An aspartate on a strand of the bacillithiol system redox-active protein YtxJ, from the Bacteroidota/Chlorobiota group, offered both its backbone and its charged side chain to a 94-residue minibinder.

Target sequence: MSNDRFRSLSSQADWADARSRSEEQPVLLYKHSSACPVSGNADTEMQQLAEEEDLPIYKLVVQESRALSDEIADTLGVRHETPQAIVLDQQESVFDASHFDVTAETIRAVLPSATMSAE

Starting binder: SEEELRRYREAFERAERIAEKVKRGELSPEERREAEHGRGLGAAIAYVQAAGSAELLERAIRILEIFKKHVKISKRFLNRILAVLREKLREVRQ

Computed backbone of the complex, before any changes:
């Protein structure tokens, strides 16, 4: 993972940062599993999204942060999936995508900046 | 891609079915929880924006209005999406 546009989501401090930032603008929580074949494609899609949008993306690797992953699912009330992208706004989950739907297009479609673009 | 568009069409058709079940009071607890978190809506909206017909835009707006009325989901987020879809519908009809 040499060139990475993601913020880390591996500690309570990271989770607190994501929640706090979500009060200023939407953020994306991205769950990755190295054991899931679909996750490689999701990584590419989320990196493209991070390059194209003003959207902070917090990447959690489940094998490294399982307890935090479970806590996030419990706190937000969103069933855990991998890969998974959760749009967080005002500390609430407002949209999630999983598996093959973790693409730049599906996330962009629900973002204010993308949905309000002229072209 | 054509493969992605086919998946997005299927997501749209699922969202339509969920909206009809919501109106009939037929959602399972699991389906209601998924609807509350907008699962599948991003793909459905992507399809409608790519295909762009007035008919599809009208159907998408109806789906989201049903969700807004009957499902505990962020009304702020839905209103932003609805505004975009309504503007697009107005443009297509010109």
């Amino acid at each position: 993972m040499s060139n990475d546009r993601f913020r880390s989501l591996s500690s309570q401090a990271d989770w607190a940062d994501a929640r706090s930032r979500s009060e200023e603008q939407p953020v994306l929580l991205y769950k990755h599993s190295s054991a899931c074949p679909v996750s490689g494609n999701a990584d590419t899609e989320m990196q493209q999204l991070a390059e194209e949008e003003d959207l902070p993306i917090y990447k959690l690797v489940v094998q490294e942060s399982r307890a935090l992953s479970d806590e996030i699912a419990d706190t937000l009330g969103v069933r855990h999936e991998t890969p998974q992208a959760i749009v967080l706004d005002q500390q609430e989950s407002v949209f999630d995508a999983s598996h093959f739907d973790v693409t730049a297009e599906t996330i962009r479609a629900v973002l204010p900046s993308a949905t309000m673009s002229a072209e | 891609s054509e493969e992605e568009l086919r998946r997005y069409r299927e997501a749209f058709e699922r969202a339509e079915r969920i909206a009809e079940k919501v109106k009939r009071g037929e959602l399972s607890p699991e389906e209601r929880r998924e609807a509350e978190h907008g699962r599948g809506l991003g793909a459905a909206i992507a399809y409608v924006q790519a295909a762009g017909s007035a008919e599809l835009l009208e159907r998408a707006i109806r789906i989201l209005e049903i969700f807004k009325k009957h499902v505990k989901i962020s009304k702020r987020f839905l209103n932003r999406i609805l505004a975009v879809l309504r503007e697009k519908l107005r443009e297509v009809r010109q």

That residue, target Asp96, shared the site with the hydrophobic Val94, Phe95 and Val110 and several other acidic residues. All structures and effects described here came from computational prediction, not measurement. Each variant introduced substitutions into the template, the best binder up to that point.

Glu34 to Tyr with His37 to Phe was computed to be strongly negative for binding relative to the starting template. In binder helix 2, Glu34 had paired with target Arg79, while His37 had hydrogen-bonded to target Gly77, Ser93 and Asp96. The variant could not be placed reliably, perhaps because the aromatic replacements lacked the charge and polar groups needed.

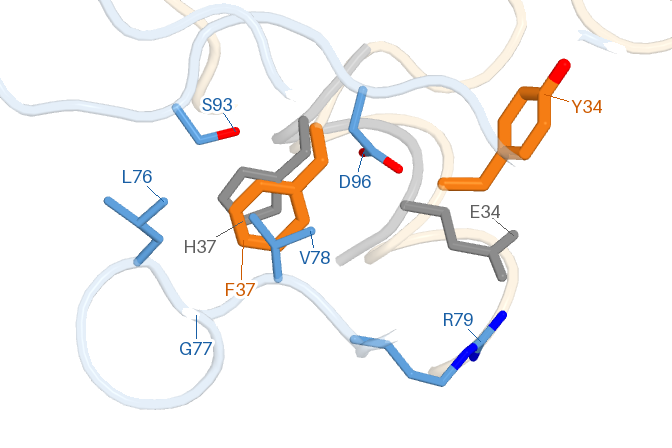
His37 to Phe and Glu34 to Tyr overlaid on the template pose (old side chains gray, new orange), with target Gly77, Arg79, Ser93 and Asp96 (blue). Throughout, dashed lines are the polar contacts of just the one model drawn; the text follows the consensus of the predictions, so the two can differ.

The predicted effect of Glu4 to Arg with Val22 to Ala, both in helix 1, was stronger binding. Glu4 had lain near the like-charged target Glu45, whereas arginine formed salt bridges with target Glu45 and Glu105 and rested against Thr103. Position 22 made no stable contact, so charge reversal was the plausible cause, although it was not tested alone. This variant became the template.

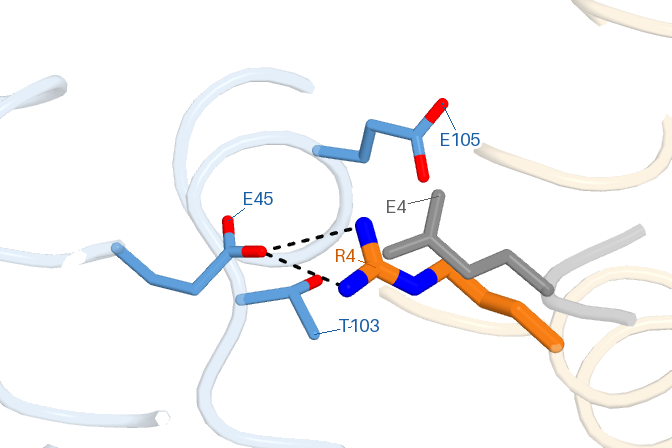
Glu4 to Arg, with target Glu45, Thr103 and Glu105.

With Tyr8 to Ile and Phe12 to Leu in helix 1, the binder was predicted to grip the target far worse. Tyr8 had hydrogen-bonded to target Thr103 and Glu105 and lain against Thr106; isoleucine, shorter and without a hydroxyl, only grazed Glu105. Binder Arg4 also lost its bridge to target Glu45. Position 12 had no lasting contact in either form.

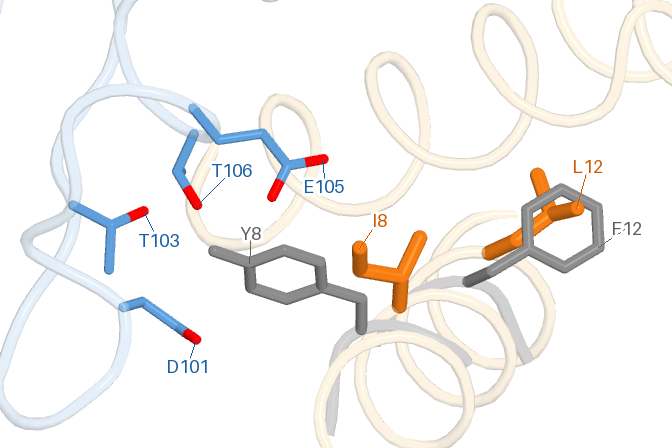
Tyr8 to Ile and Phe12 to Leu, with target Thr103, Glu105 and Thr106.

After Gly38 to Leu, Ile73 to Val and Val84 to Ala, predicted binding improved. Loop residue 38 still skimmed target residues 94 to 96, loop residue 73 lost its faint contacts, and Ala84 in helix 5 settled against target Pro112. Binder Arg39 gained a hydrogen bond to target Ser98 and binder Phe77 reached target Leu111, although two salt bridges to target Arg79 disappeared. No single substitution could be credited, and all three were carried forward.

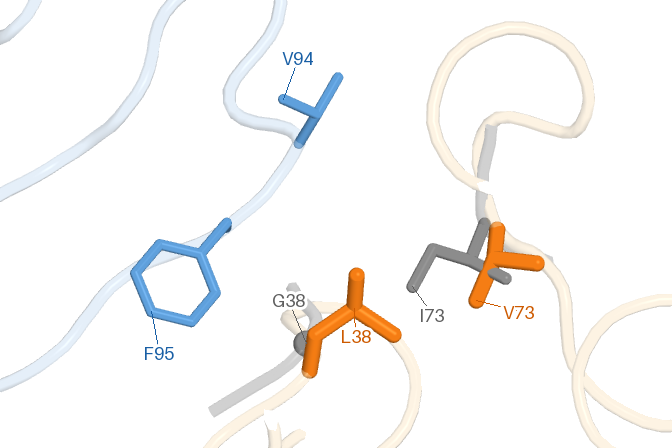
Gly38 to Leu and Ile73 to Val, with target Val94 and Phe95.

Arg80 to Glu with Ile81 to Ala, in helix 5, was computed to be strongly unfavorable for binding. Glutamate met target Pro112 but forfeited the salt bridge to Asp89, and alanine no longer reached target Val110. Binder Phe77 also withdrew from target Phe95 and Val110, suggesting a loosened hydrophobic cluster.

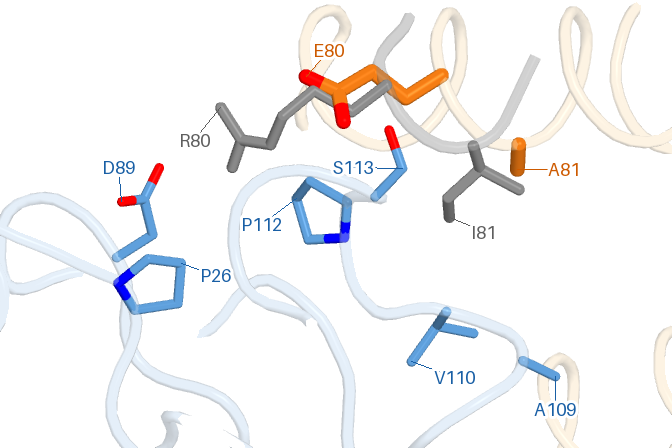
Arg80 to Glu and Ile81 to Ala, with target Asp89, Val110 and Pro112.

The expected effect of the loop substitutions Arg39 to Lys and Gly52 to Glu was stronger binding. Lysine retained the salt bridges to target Glu81 and Asp96 and the hydrogen bond to Ser98, while position 52 remained without a stable contact. Binder His37 gained a hydrogen bond to the backbone of target Ser93, but the contacts otherwise left the gain unexplained. Both substitutions entered the template.

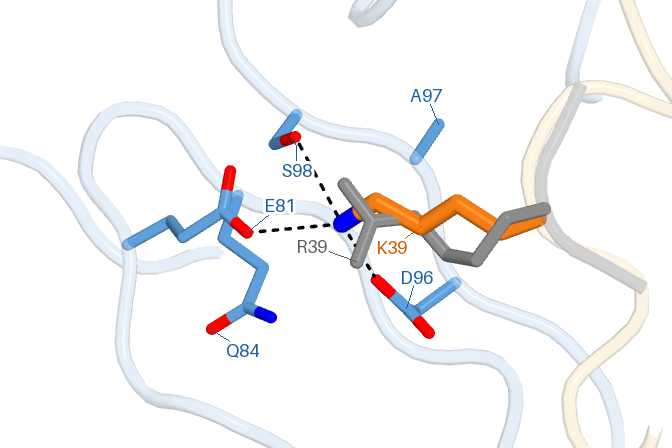
Arg39 to Lys, with target Glu81, Asp96 and Ser98.

With Tyr8 to Arg, His37 to Asn and Lys39 to Ala, the modelled grip was far weaker, and no dependable binding mode emerged. Three binder side chains had been replaced together: the ring beside target Thr103, the imidazole beside target Ser93 and the positive charge serving target Glu81 and Asp96. Their contributions could not be separated.

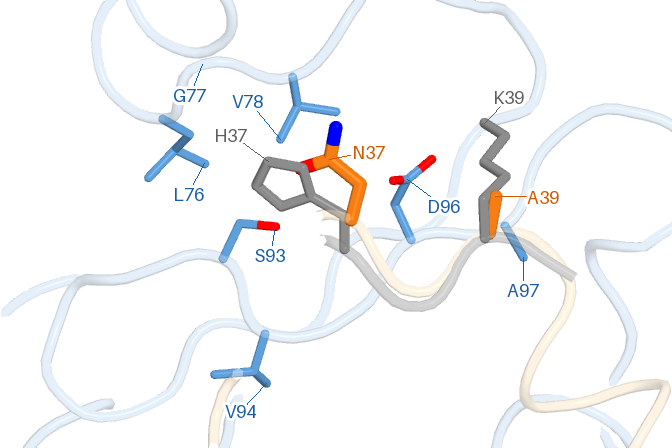
His37 to Asn and Lys39 to Ala overlaid on the template pose, with target Gly77, Ser93 and Asp96.

Predicted binding after Leu38 to Gly and Gly40 to Ser was greatly reduced. In this loop, Ser40 added a backbone hydrogen bond to target Asp96, and position 38 stayed in marginal contact. However, binder Lys39 no longer lay against Asp96, and binder Phe77 lost target Val87 and Val110. Moving the flexible glycine may have reshaped the loop and shifted the binder.

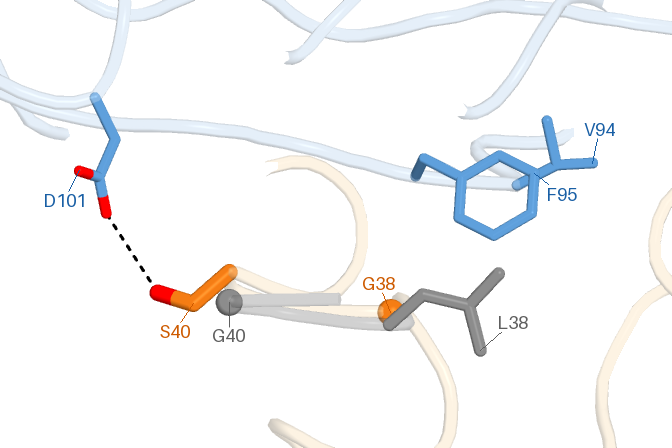
Leu38 to Gly and Gly40 to Ser, with target Val94, Phe95 and Asp101.

Against the template, Arg33 to Asp with Gly42 to Leu was computed to be strongly negative for binding, and the binder's placement became uncertain. Arg33 in helix 2 had only brushed target Gly77. Gly42 in helix 3 had faced target Phe95, Thr106, Ala109 and Val110, where leucine may have found no room.

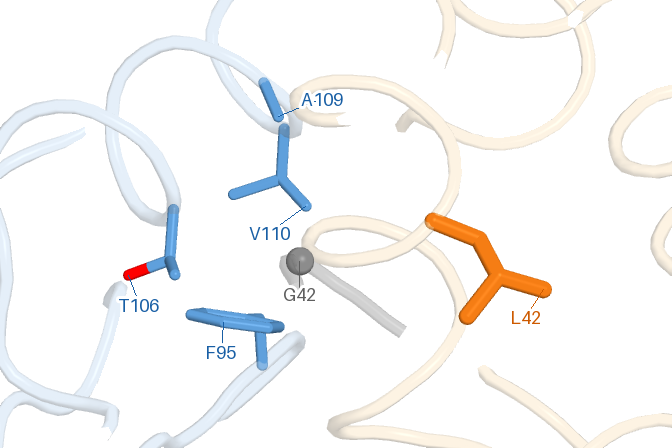
Gly42 to Leu overlaid on the template pose, with target Phe95, Thr106, Ala109 and Val110.

The predicted effect of Lys39 to Gln with Arg80 to Gln was much weaker binding. Neutral Gln39 lost the salt bridges to target Glu81 and Asp96, and binder His37 lost its hydrogen bonds to target Ser93. Position 80 was peripheral both in this template and in the variant, so the charge at 39 was probably the greater loss.

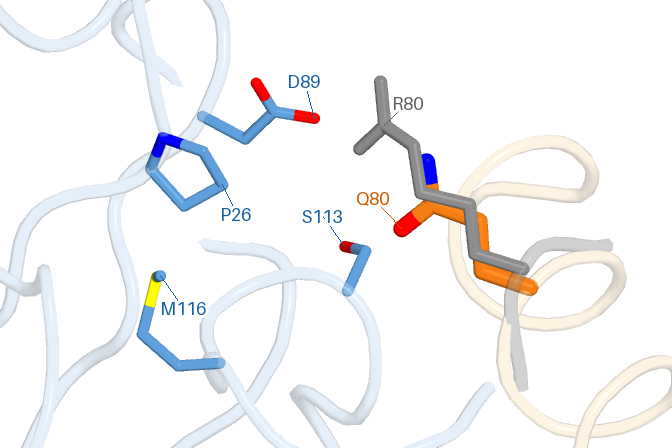
Arg80 to Gln, with target Pro26, Asp89, Ser113 and Met116.

With His37 to Gln, Lys39 to Asn and Ala43 to Glu, the binder was predicted to hold the target far less well. No trustworthy complex was obtained. The amides may have been poor substitutes for histidine and lysine around target Ser93 and Asp96, and Glu43 in helix 3 would have brought a like charge toward target Asp101.

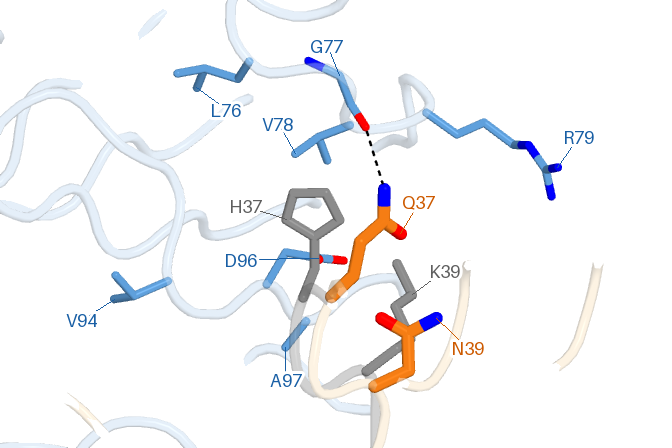
His37 to Gln and Lys39 to Asn, with target Gly77, Val78 and Asp96.

After Leu38 to Gln and Arg76 to Lys, computed binding fell sharply. Gln38 leaned on target Phe95, but Lys76 in helix 5 did not keep the salt bridge to target Asp89, and binder His37 lost its bonds to target Ser93. The longer reach of arginine may have mattered at 76 in addition to its charge.

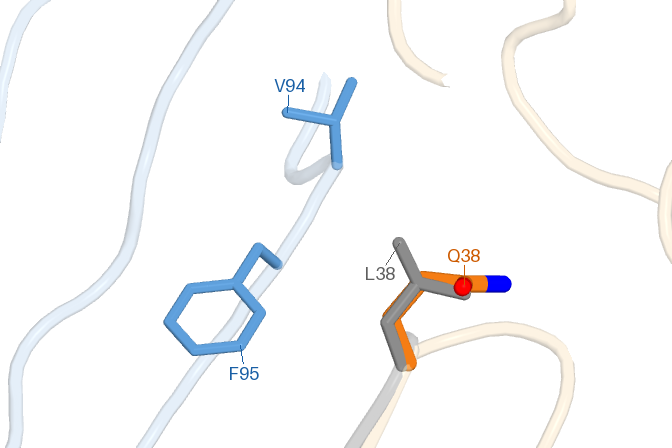
Leu38 to Gln, with target Val94 and Phe95.

Arg7 to Met, Tyr8 to Gly and Ile45 to Gly were together computed to be highly detrimental to binding, leaving the docking unresolved. The original side chains had covered target Phe100, Glu105 with Thr106, and Ala109, respectively. The glycines removed packing surface and may also have destabilized helices 1 and 3.

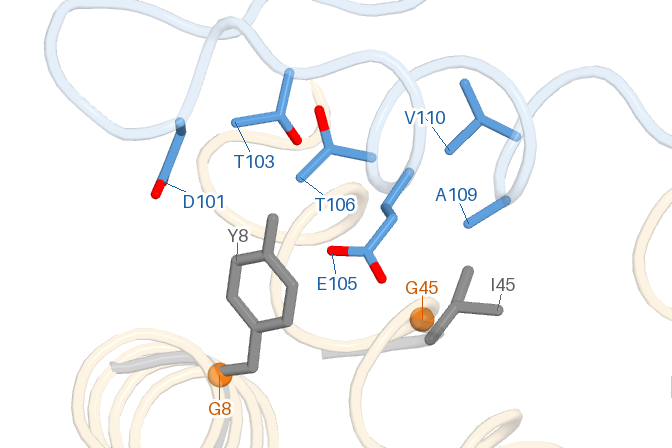
Tyr8 to Gly and Ile45 to Gly overlaid on the template pose, with target Thr103, Glu105, Thr106 and Ala109.

The expected consequence of Lys39 to Pro with Ile81 to Ser was far weaker binding, with no reliable orientation on the target. Proline offered no charge to target Glu81 and Asp96 and probably constrained the loop, while the small, polar serine was a poor match for target Val110.

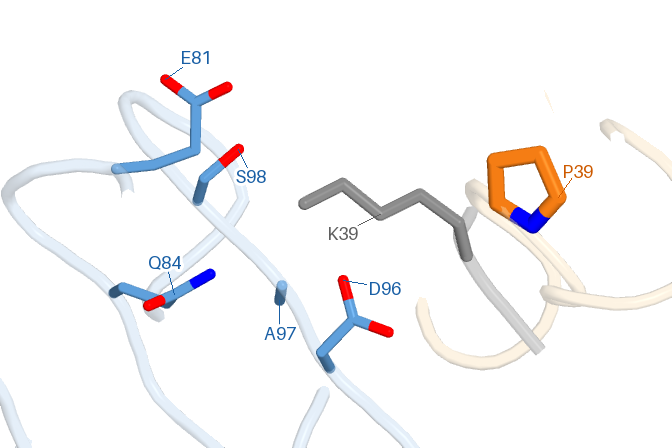
Lys39 to Pro, with target Glu81, Asp96 and Ser98.

With Ala43 to Val and Glu87 to His, the predicted grip was much worse. Valine pressed against target Asp101 and Thr106, but binder Arg4 lost target Glu45 and Thr103, and binder Tyr8 lost its hydrogen bond to Thr103. Position 87 in helix 5 made no stable contact, so the added bulk at 43 may have displaced helix 1.

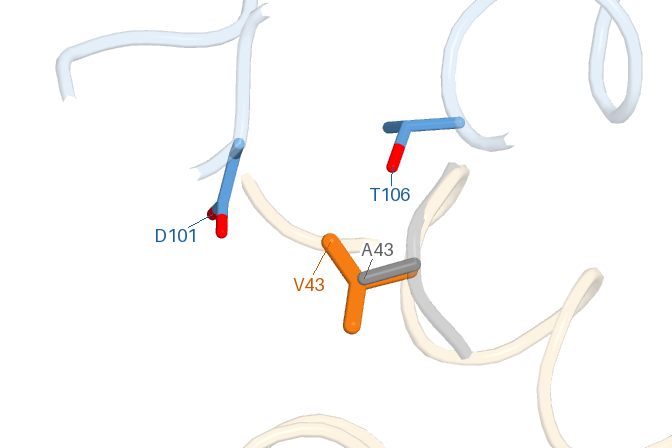
Ala43 to Val, with target Asp101 and Thr106.

Modelled binding after Arg76 to Gln and Arg80 to Tyr was greatly reduced. Tyr80 lay against target Pro112, but neutral Gln76 gave up the bridge to target Asp89. Binder Arg4 also lost target Thr103 and Glu105, and binder Phe77 lost target Leu111. The new packing apparently did not compensate.

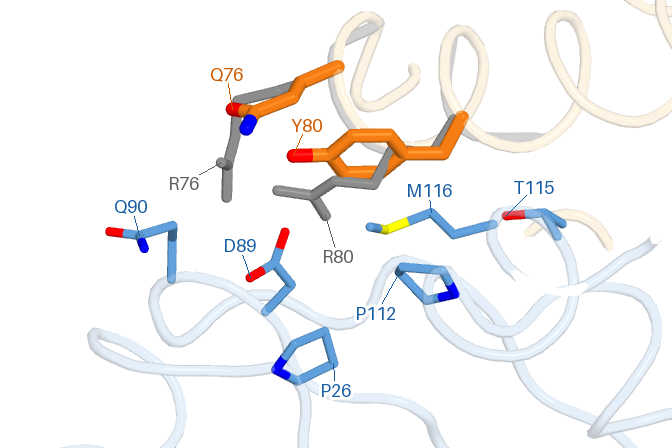
Arg80 to Tyr and Arg76 to Gln, with target Asp89 and Pro112.

The best design was the sixth variant, which was predicted to bind far better than the starting binder. It carried Glu4 to Arg, Val22 to Ala, Gly38 to Leu, Arg39 to Lys, Gly52 to Glu, Ile73 to Val and Val84 to Ala.

Final binder: SEERLRRYREAFERAERIAEKAKRGELSPEERREAEHLKGLGAAIAYVQAAESAELLERAIRILEIFKKHVKVSKRFLNRILAALREKLREVRQ

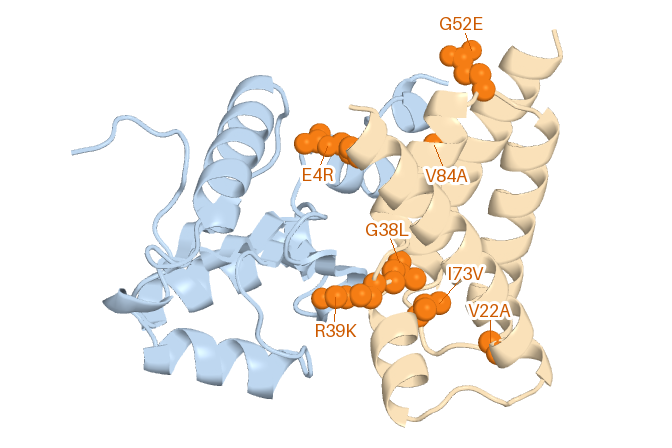
The final complex, with the target pale blue, the binder pale orange and side chains that differ from the start as orange spheres.

Overall, the predictions favored positive binder side chains opposite the target's acids: arginine at 4 for Glu45 and Glu105, lysine or arginine at 39 for Glu81 and Asp96, and arginine at 76 for Asp89. They also favored rings able to form hydrogen bonds, with binder Tyr8 beside target Thr103 and binder His37 beside target Gly77 and Ser93. Hydrophobic binder residues Ile45, Phe77, Ile81 and Ala84 covered the target patch formed by Val87, Val94, Phe95 and residues 109 to 112. Disfavored variants removed those charges or rings, trimmed Ile45 or Ile81, or enlarged the small binder residues Gly40, Gly42 and Ala43. Because every variant combined substitutions, each positional preference remained an inference.